Minibinder design against a Flavobacteriales TonB C-terminal domain-containing protein

Target sequence: MKKYILLFFLFVGFMTFAQETQNENRISANAEFPGGDSAFSQEYLKMIHAYIDLGKYAVNGQFVFIFDINSNGKIGNLDVLPKVKNSEMFIEDMQFAIKRVKQKWKPAMKEGVPVVSKKVIKINFTSDHFDHD

Starting minibinder, 84 residues: SEEYEELKEMMKDALDEFMESGDTGPMAAAIARYRELMDEAEEEEEDEEEEEELEKAMIRVYRIYRKHLLGPNGKPALEFLAPQ

Co-folded model of the target and the binder:
């Protein structure tokens, strides 16, 4: 009759220890742009249109933008997926434009210390004429 | 800083060389040097006014450089389609 009580205490003790360890290691905050990811995407698109002649590319559809937010809140290491033939010039223009976004990110935090983190955003490109999606 | 002043002079020289000979190589080199210096500055605070002046000069060089590489009509040097 007491076997289940002993096994139960061993199981509960293990779960309690695991929870404490997770809590100590997972005190973190995600990187955050003023106004959130939507505000960042809007500002980035504004900079792309202001500085880049997108008419030189036949681009339509969704691209995934992957970049670092450094511990000082600055953006680095932008990449764009999918990779398509000769997309290197487009990626260079996207790297140029993202640095025109002047609002500073709050970096990710791990145990109160700023750390580098990755951000992933999706941007849909459509015709400049805005005829339809 | 001395490195920022040298880069500003490098950008001016690159534009002059382009105007005189059409050589875009110095503009590409100045852009690459700017990226290198800005990556180093990420870990240190620098004079914000000096960085802003340098950035304006770099933007001017970049726009001229990219426009020239794509030709006077702005036609794409390459074409690609996103996945449908």
């Amino acid at each position: 009759m007491k076997k289940y009580i002993l096994l139960f205490f061993l199981f509960v003790g293990f779960m309690t220890f695991a929870q404490e360890t997770q809590n100590e290691n997972r005190i973190s905050a995600n990187a955050e742009f003023p106004g959130g990811d939507s505000a960042f995407s809007q500002e980035y698109l504004k900079m792309i249109h202001a500085y880049i002649d997108l008419g030189k590319y036949a681009v339509n559809g969704q691209f995934v933008f992957i970049f670092d937010i450094n511990s000082n809140g600055k953006i680095g290491n932008l990449d764009v997926l999918p990779k398509v033939k000769n997309s290197e010039m487009f990626i260079e223009d996207m790297q140029f434009a993202i640095k025109r976004v002047k609002q500073k990110w709050k970096p990710a935090m791990k145990e109160g210390v700023p750390v580098v983190s990755k951000k992933v955003i999706k941007i849909n490109f459509t015709s400049d004429h805005f005829d339809h999606d | 800083s001395e490195e920022y002043e040298e880069l500003k002079e490098m950008m001016k020289d690159a534009l002059d060389e382009f105007m005189e000979s059409g050589d875009t190589g110095p503009m590409a080199a100045a852009i690459a040097r700017y990226r290198e210096l800005m990556d180093e500055a990420e870990e240190e605070e620098e004079d914000e006014e000096e960085e802003e002046e340098l950035e304006k000069a770099m933007i001017r060089v970049y726009r001229i450089y990219r426009k020239h590489l794509l030709g006077p009509n702005g036609k794409p040097a390459l074409e690609f389609l996103a996945p449908q």

The structures and binding effects described here were inferred by computation, not observed in experiments.

The site combined a helical face, bearing target Tyr51, Met89 and Phe96 among charged residues, with a strand around Ala58. From the binder's third helix, Ile59 rested against target Tyr51, Phe96 and Arg100, while Tyr62 touched target Phe96 and hydrogen-bonded to Asp93. Salt bridges flanked these contacts. Each candidate was made from, and compared with, the best design so far, called the parent.

1. The binder with Glu55→Asp and Arg66→Glu was predicted to bind far less avidly than the parent. Glu55 had paired with target Arg100 and Lys102, and Arg66 with target Glu92 and Asp93. No reliable complex emerged. Shorter reach at 55 and charge repulsion at 66 were both plausible causes.

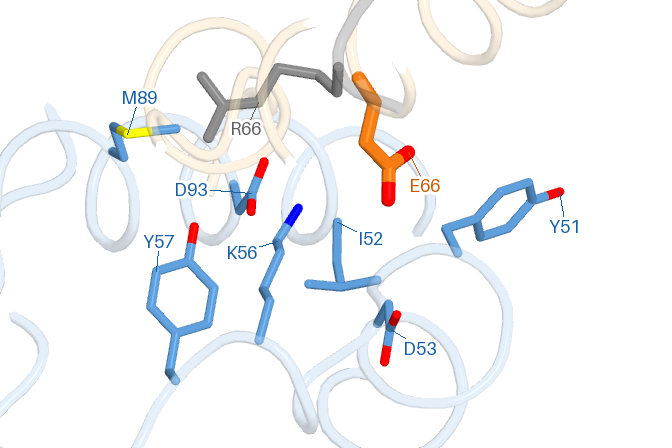
Arg66→Glu overlaid on the parent's pose, with the old side chain gray, the new one orange, and target residues including Tyr57, Met89 and Asp93 blue. Dashes in these pictures mark polar contacts in a single prediction; only those that persist from model to model count as bonds in the text.

2. For Glu42→Leu, Tyr62→Arg and Leu81→Gly, the verdict was far worse predicted binding. Leucine could not keep Glu42's salt bridge to target Lys99, arginine removed the ring against target Phe96, and glycine may have loosened the binder's strand near target Ala58. The model found no dependable placement, and the effects could not be separated.

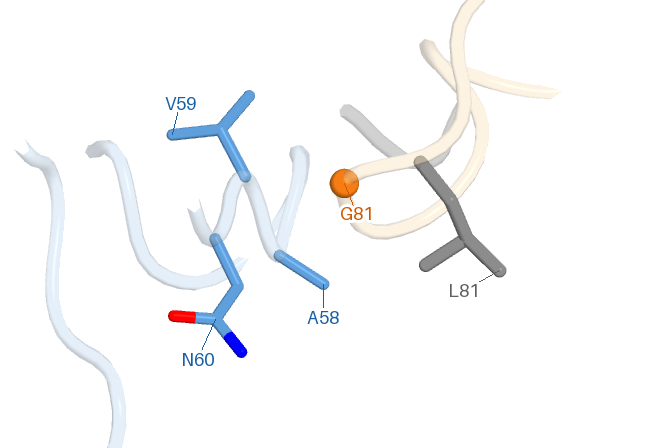
Leu81→Gly beside target Ala58, Val59 and Asn60.

3. Predicted affinity after Ile59→Trp and Tyr62→His was greatly reduced. Both original residues had leaned on target Phe96. Tryptophan may have crowded that patch, and the shorter histidine may have missed target Asp93, although the new complex was too uncertain to show either.

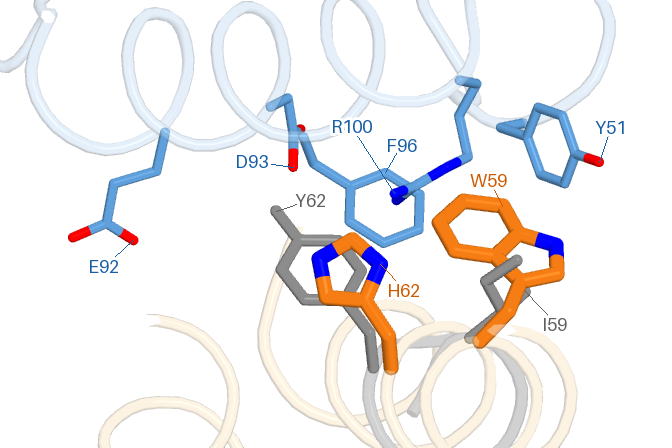
Ile59→Trp and Tyr62→His overlaid on the parent's pose, with target Tyr51, Asp93 and Phe96.

4. When introduced together, Arg66→Ile and Phe80→Ser severely impaired modelled binding. Besides its salt bridges, Arg66 had hydrogen-bonded to target Tyr57 and the Met89 backbone, which an isoleucine side chain cannot do. Phe80 had only grazed target Ala58 and Lys85, but might have supported the binder's fold. No credible arrangement remained.

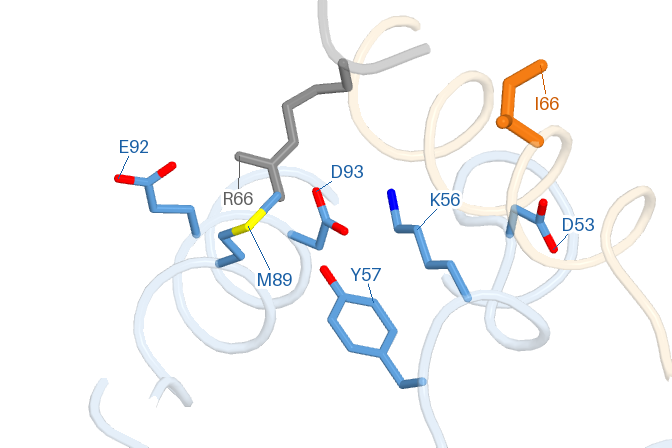
Arg66→Ile overlaid on the parent's pose, near target Tyr57, Glu92 and Asp93.

5. Under Ile59→Asn, Tyr62→Phe and Phe80→Ile, computed affinity fell steeply. The binder's position was unresolved. Asparagine put a polar amide where isoleucine had met the target's aromatic rings, and phenylalanine lacked the hydroxyl for target Asp93. Position 80 had little target contact to lose.

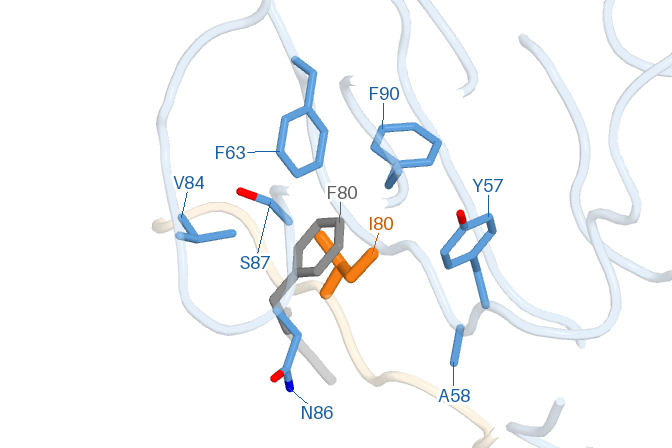
Phe80→Ile among target Tyr57, Ala58, Val84 and Asn86.

6. The candidate with Ile59→Arg, Tyr62→Phe and Asn73→Lys was expected to bind much less avidly than the parent. It could not be placed reliably. The hydroxyl at 62 was again missing, and Arg59 may have repelled target Arg100. Binder Asn73 had made no consistent target contact.

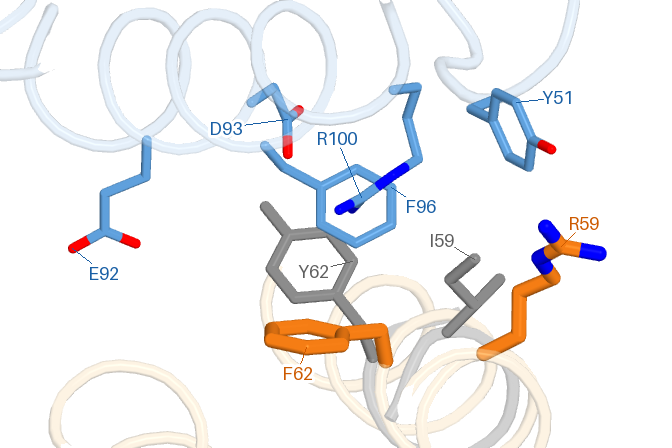
Ile59→Arg and Tyr62→Phe overlaid on the parent's pose, with target Asp93, Phe96 and Arg100.

7. The Glu42→Val, Ile59→Leu and Leu70→Pro candidate came out far worse in predicted binding. Valine removed the charge facing target Lys99, and leucine altered the shape presented to target Tyr51. Leu70 had only brushed target Lys56 and Met89, but proline could have distorted the binder's third helix. No trustworthy complex was available to distinguish these explanations.

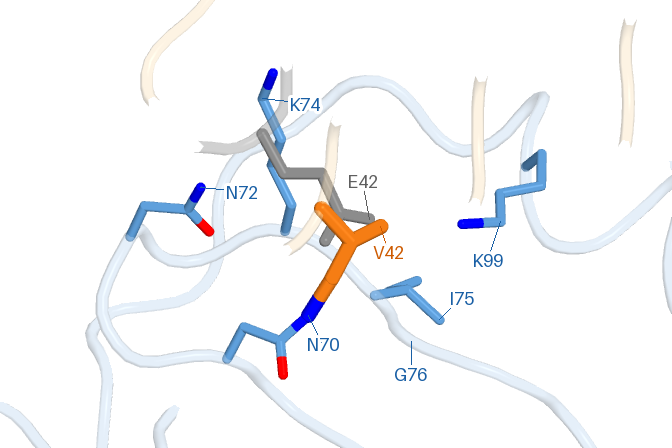
Glu42→Val near target Asn72, Lys74 and Lys99.

8. Predicted affinity after Glu79→Ile was improved. On the binder's strand, glutamate had scarcely reached target Ala58 and Lys85. Isoleucine lay against target Tyr57 and Asn86, and its backbone hydrogen-bonded to those of target Lys56 and Ala58. Beta-branched residues favor extended backbones, which probably encouraged this pairing. Binder Arg66 lost its hydrogen bond to target Tyr57. This candidate became the parent.

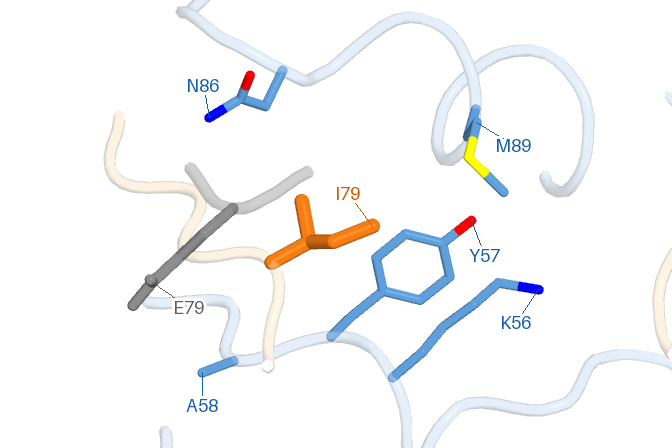
Glu79→Ile with target Lys56, Tyr57, Ala58 and Asn86.

9. When introduced into the new parent, Ala82→Glu had little effect on modelled binding. Glutamate settled against target Asn60, which alanine had only skimmed. Binder Leu78 gained contact with target Tyr57 and Ala58, and binder Arg66 a backbone hydrogen bond to target Lys56. These additions brought no evident advantage, and the change was not kept.

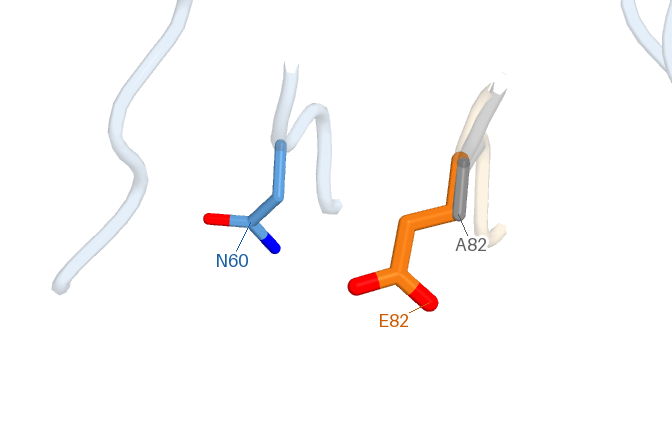
Ala82→Glu beside target Asn60.

10. Under Glu42→Gln and Tyr62→Phe, computed affinity dropped sharply. Both changes roughly preserved shape, yet no dependable complex formed. That suggested a need for the charge facing target Lys99, the hydroxyl facing target Asp93, or both.

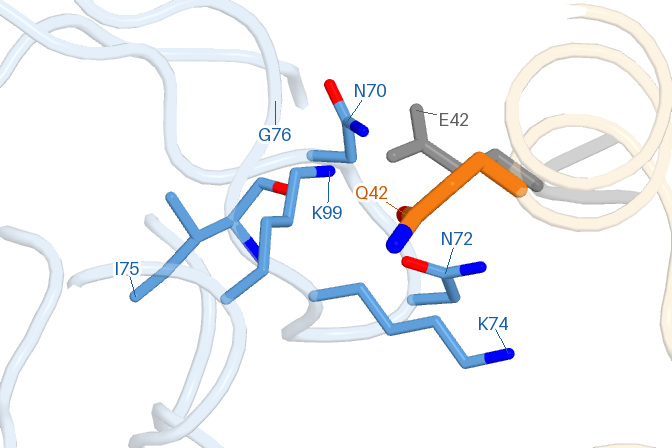
Glu42→Gln overlaid on the parent's pose, near target Asn70, Asn72 and Lys99.

11. With Tyr34→Asp and Glu42→Gln, the binder was expected to bind far less avidly than the parent. Its placement was uncertain. Glutamine again removed the charge paired with target Lys99. Tyr34 had only lightly touched target Arg100, but aspartate, a poor helix former, may have unsettled the binder's second helix.

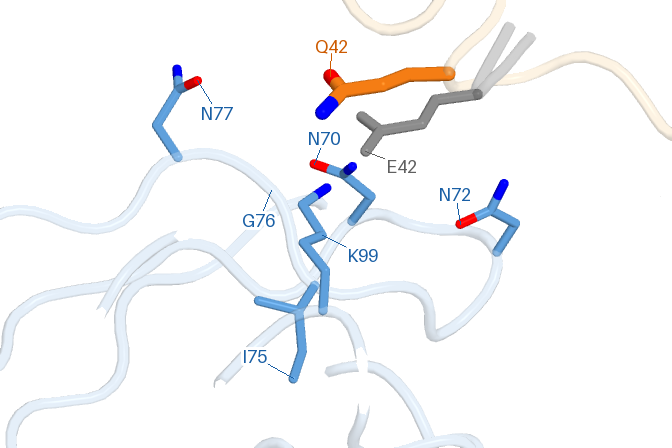
Glu42→Gln overlaid on the parent's pose, with target Asn72, Asn77 and Lys99.

12. For Glu42→Asp and Ile59→Arg, the prediction was much worse binding. Aspartate kept the charge but might not have reached target Lys99, while arginine replaced a hydrophobic contact with a positive charge near target Arg100. Without a reliable complex, neither could be singled out.

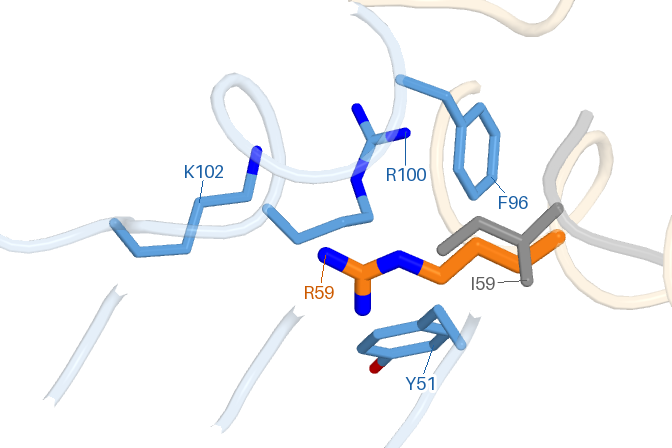
Ile59→Arg overlaid on the parent's pose, facing target Tyr51, Phe96 and Arg100.

13. Computed affinity after Leu78→Pro, Ala82→Glu and Pro83→Ala was improved. Ala83 retained proline's contacts with target Gly61, Phe63 and Pro82 and added a backbone hydrogen bond with target Asn60, plausibly because alanine has the amide hydrogen that proline lacks. Binder Phe80 gained a backbone hydrogen bond to target Asn86. Binder Pro78 and Glu82 made only glancing contacts, and positions 76 and 78 eased away from target Lys56. All three changes were carried forward, their separate contributions unknown.

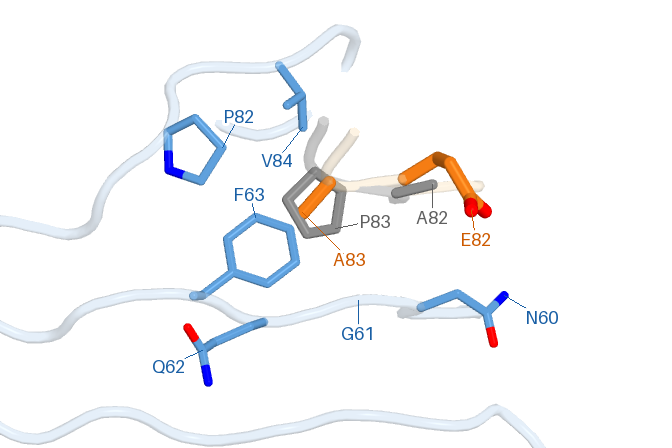
Pro83→Ala and Ala82→Glu beside target Asn60, Gly61, Phe63 and Pro82.

14. When introduced into this parent, Glu55→Trp, Ile59→Val and Glu82→Asn greatly impaired predicted binding. Tryptophan could not replace the salt bridges to target Arg100 and Lys102, and valine offered less surface to target Tyr51 and Phe96. Binder Glu82 had been marginal, making the helix changes likelier causes, although the new contacts could not be established.

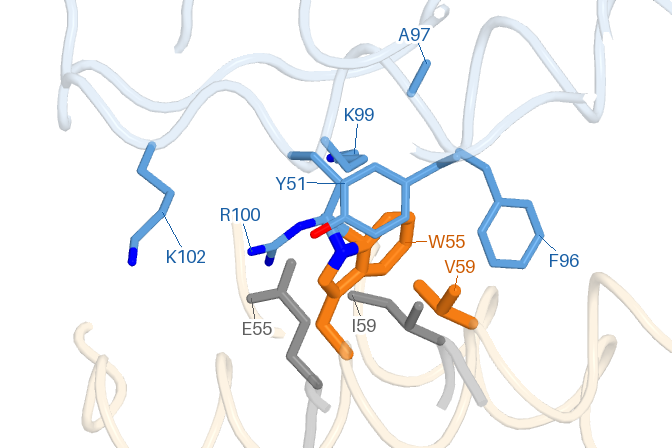
Glu55→Trp and Ile59→Val with target Tyr51, Phe96, Arg100 and Lys102.

15. Under the reversion Ile79→Glu, modelled affinity fell a long way. Position 79 lost its backbone pairing with target Lys56 and Ala58 and its close fit against target Tyr57, Asn86 and Met89. Binder Phe80 and Leu81 lost, respectively, packing and backbone bonding with target Ala58. Binder Arg66 regained its hydrogen bond to target Tyr57, without compensating. This isolated change suggested that isoleucine anchored the surrounding strand, and Ile79 stayed.

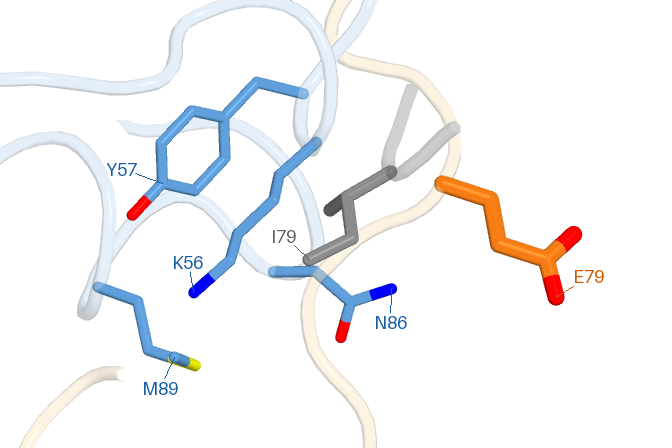
Ile79→Glu near target Lys56, Tyr57, Asn86 and Met89.

16. The binder with Lys67→Ser and Gly71→Ser was predicted to bind far more avidly than the parent. Neither original residue had held a consistent target contact. Ser71 now hydrogen-bonded to target Lys56, while Ser67 grazed target Asp53 and Lys56, perhaps relieving repulsion between the lysines. Binder Tyr34, Arg35 and Asp39 came against target Arg100, Phe96 and Lys99, respectively. Meanwhile, binder Met58 and Ile59 left target Phe96, and binder Glu55 lost its bridge to target Arg100. The local contacts did not explain this wider shift, and neither serine could take sole credit. Both were kept.

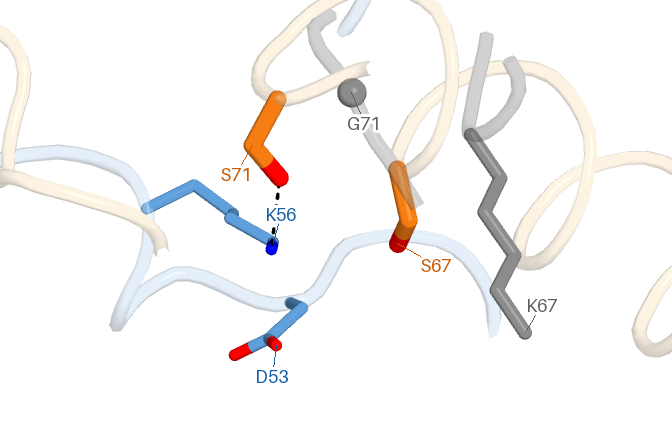
Gly71→Ser and Lys67→Ser beside target Asp53 and Lys56.

Candidate 16 was the best overall, with far better predicted binding than the start and a confidently modelled interface. It carried Lys67→Ser, Gly71→Ser, Leu78→Pro, Glu79→Ile, Ala82→Glu and Pro83→Ala.

Final sequence: SEEYEELKEMMKDALDEFMESGDTGPMAAAIARYRELMDEAEEEEEDEEEEEELEKAMIRVYRIYRSHLLSPNGKPAPIFLEAQ

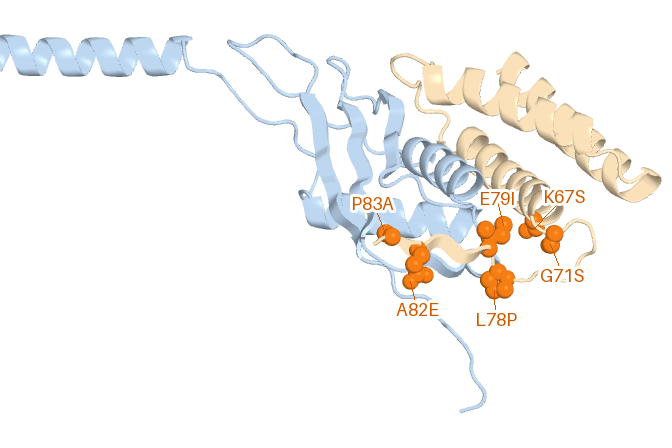
The final complex, with the target pale blue, the binder pale orange, and side chains differing from the start as orange spheres.

The predictions favored a binder strand paired, through positions 79, 81 and 83, with the backbone of target Lys56, Ala58 and Asn60. The clearest preference was for hydrophobic, beta-branched isoleucine over glutamate at 79. The best design also placed Leu81 against target Val59, Val84 and Phe90, had a free backbone amide at 83, and offered small polar residues at 67 and 71 to target Lys56. Binder position 82 accepted alanine or glutamate.

Against the helical face, the favored designs kept glutamate at 55 for target Lys102, isoleucine at 59 for target Tyr51, and tyrosine at 62 for target Asp93 and Phe96. Arginine at 63 bonded to the target backbone around Ala50, and arginine at 66 met target Glu92 and Asp93. Every candidate altering binder position 42, 55, 59, 62 or 66 fared far worse, though none of these was changed alone. Within that limit, the predictions argued against reversing or removing paired charges, dropping the Tyr62 hydroxyl, reshaping Ile59 or putting proline in the third helix.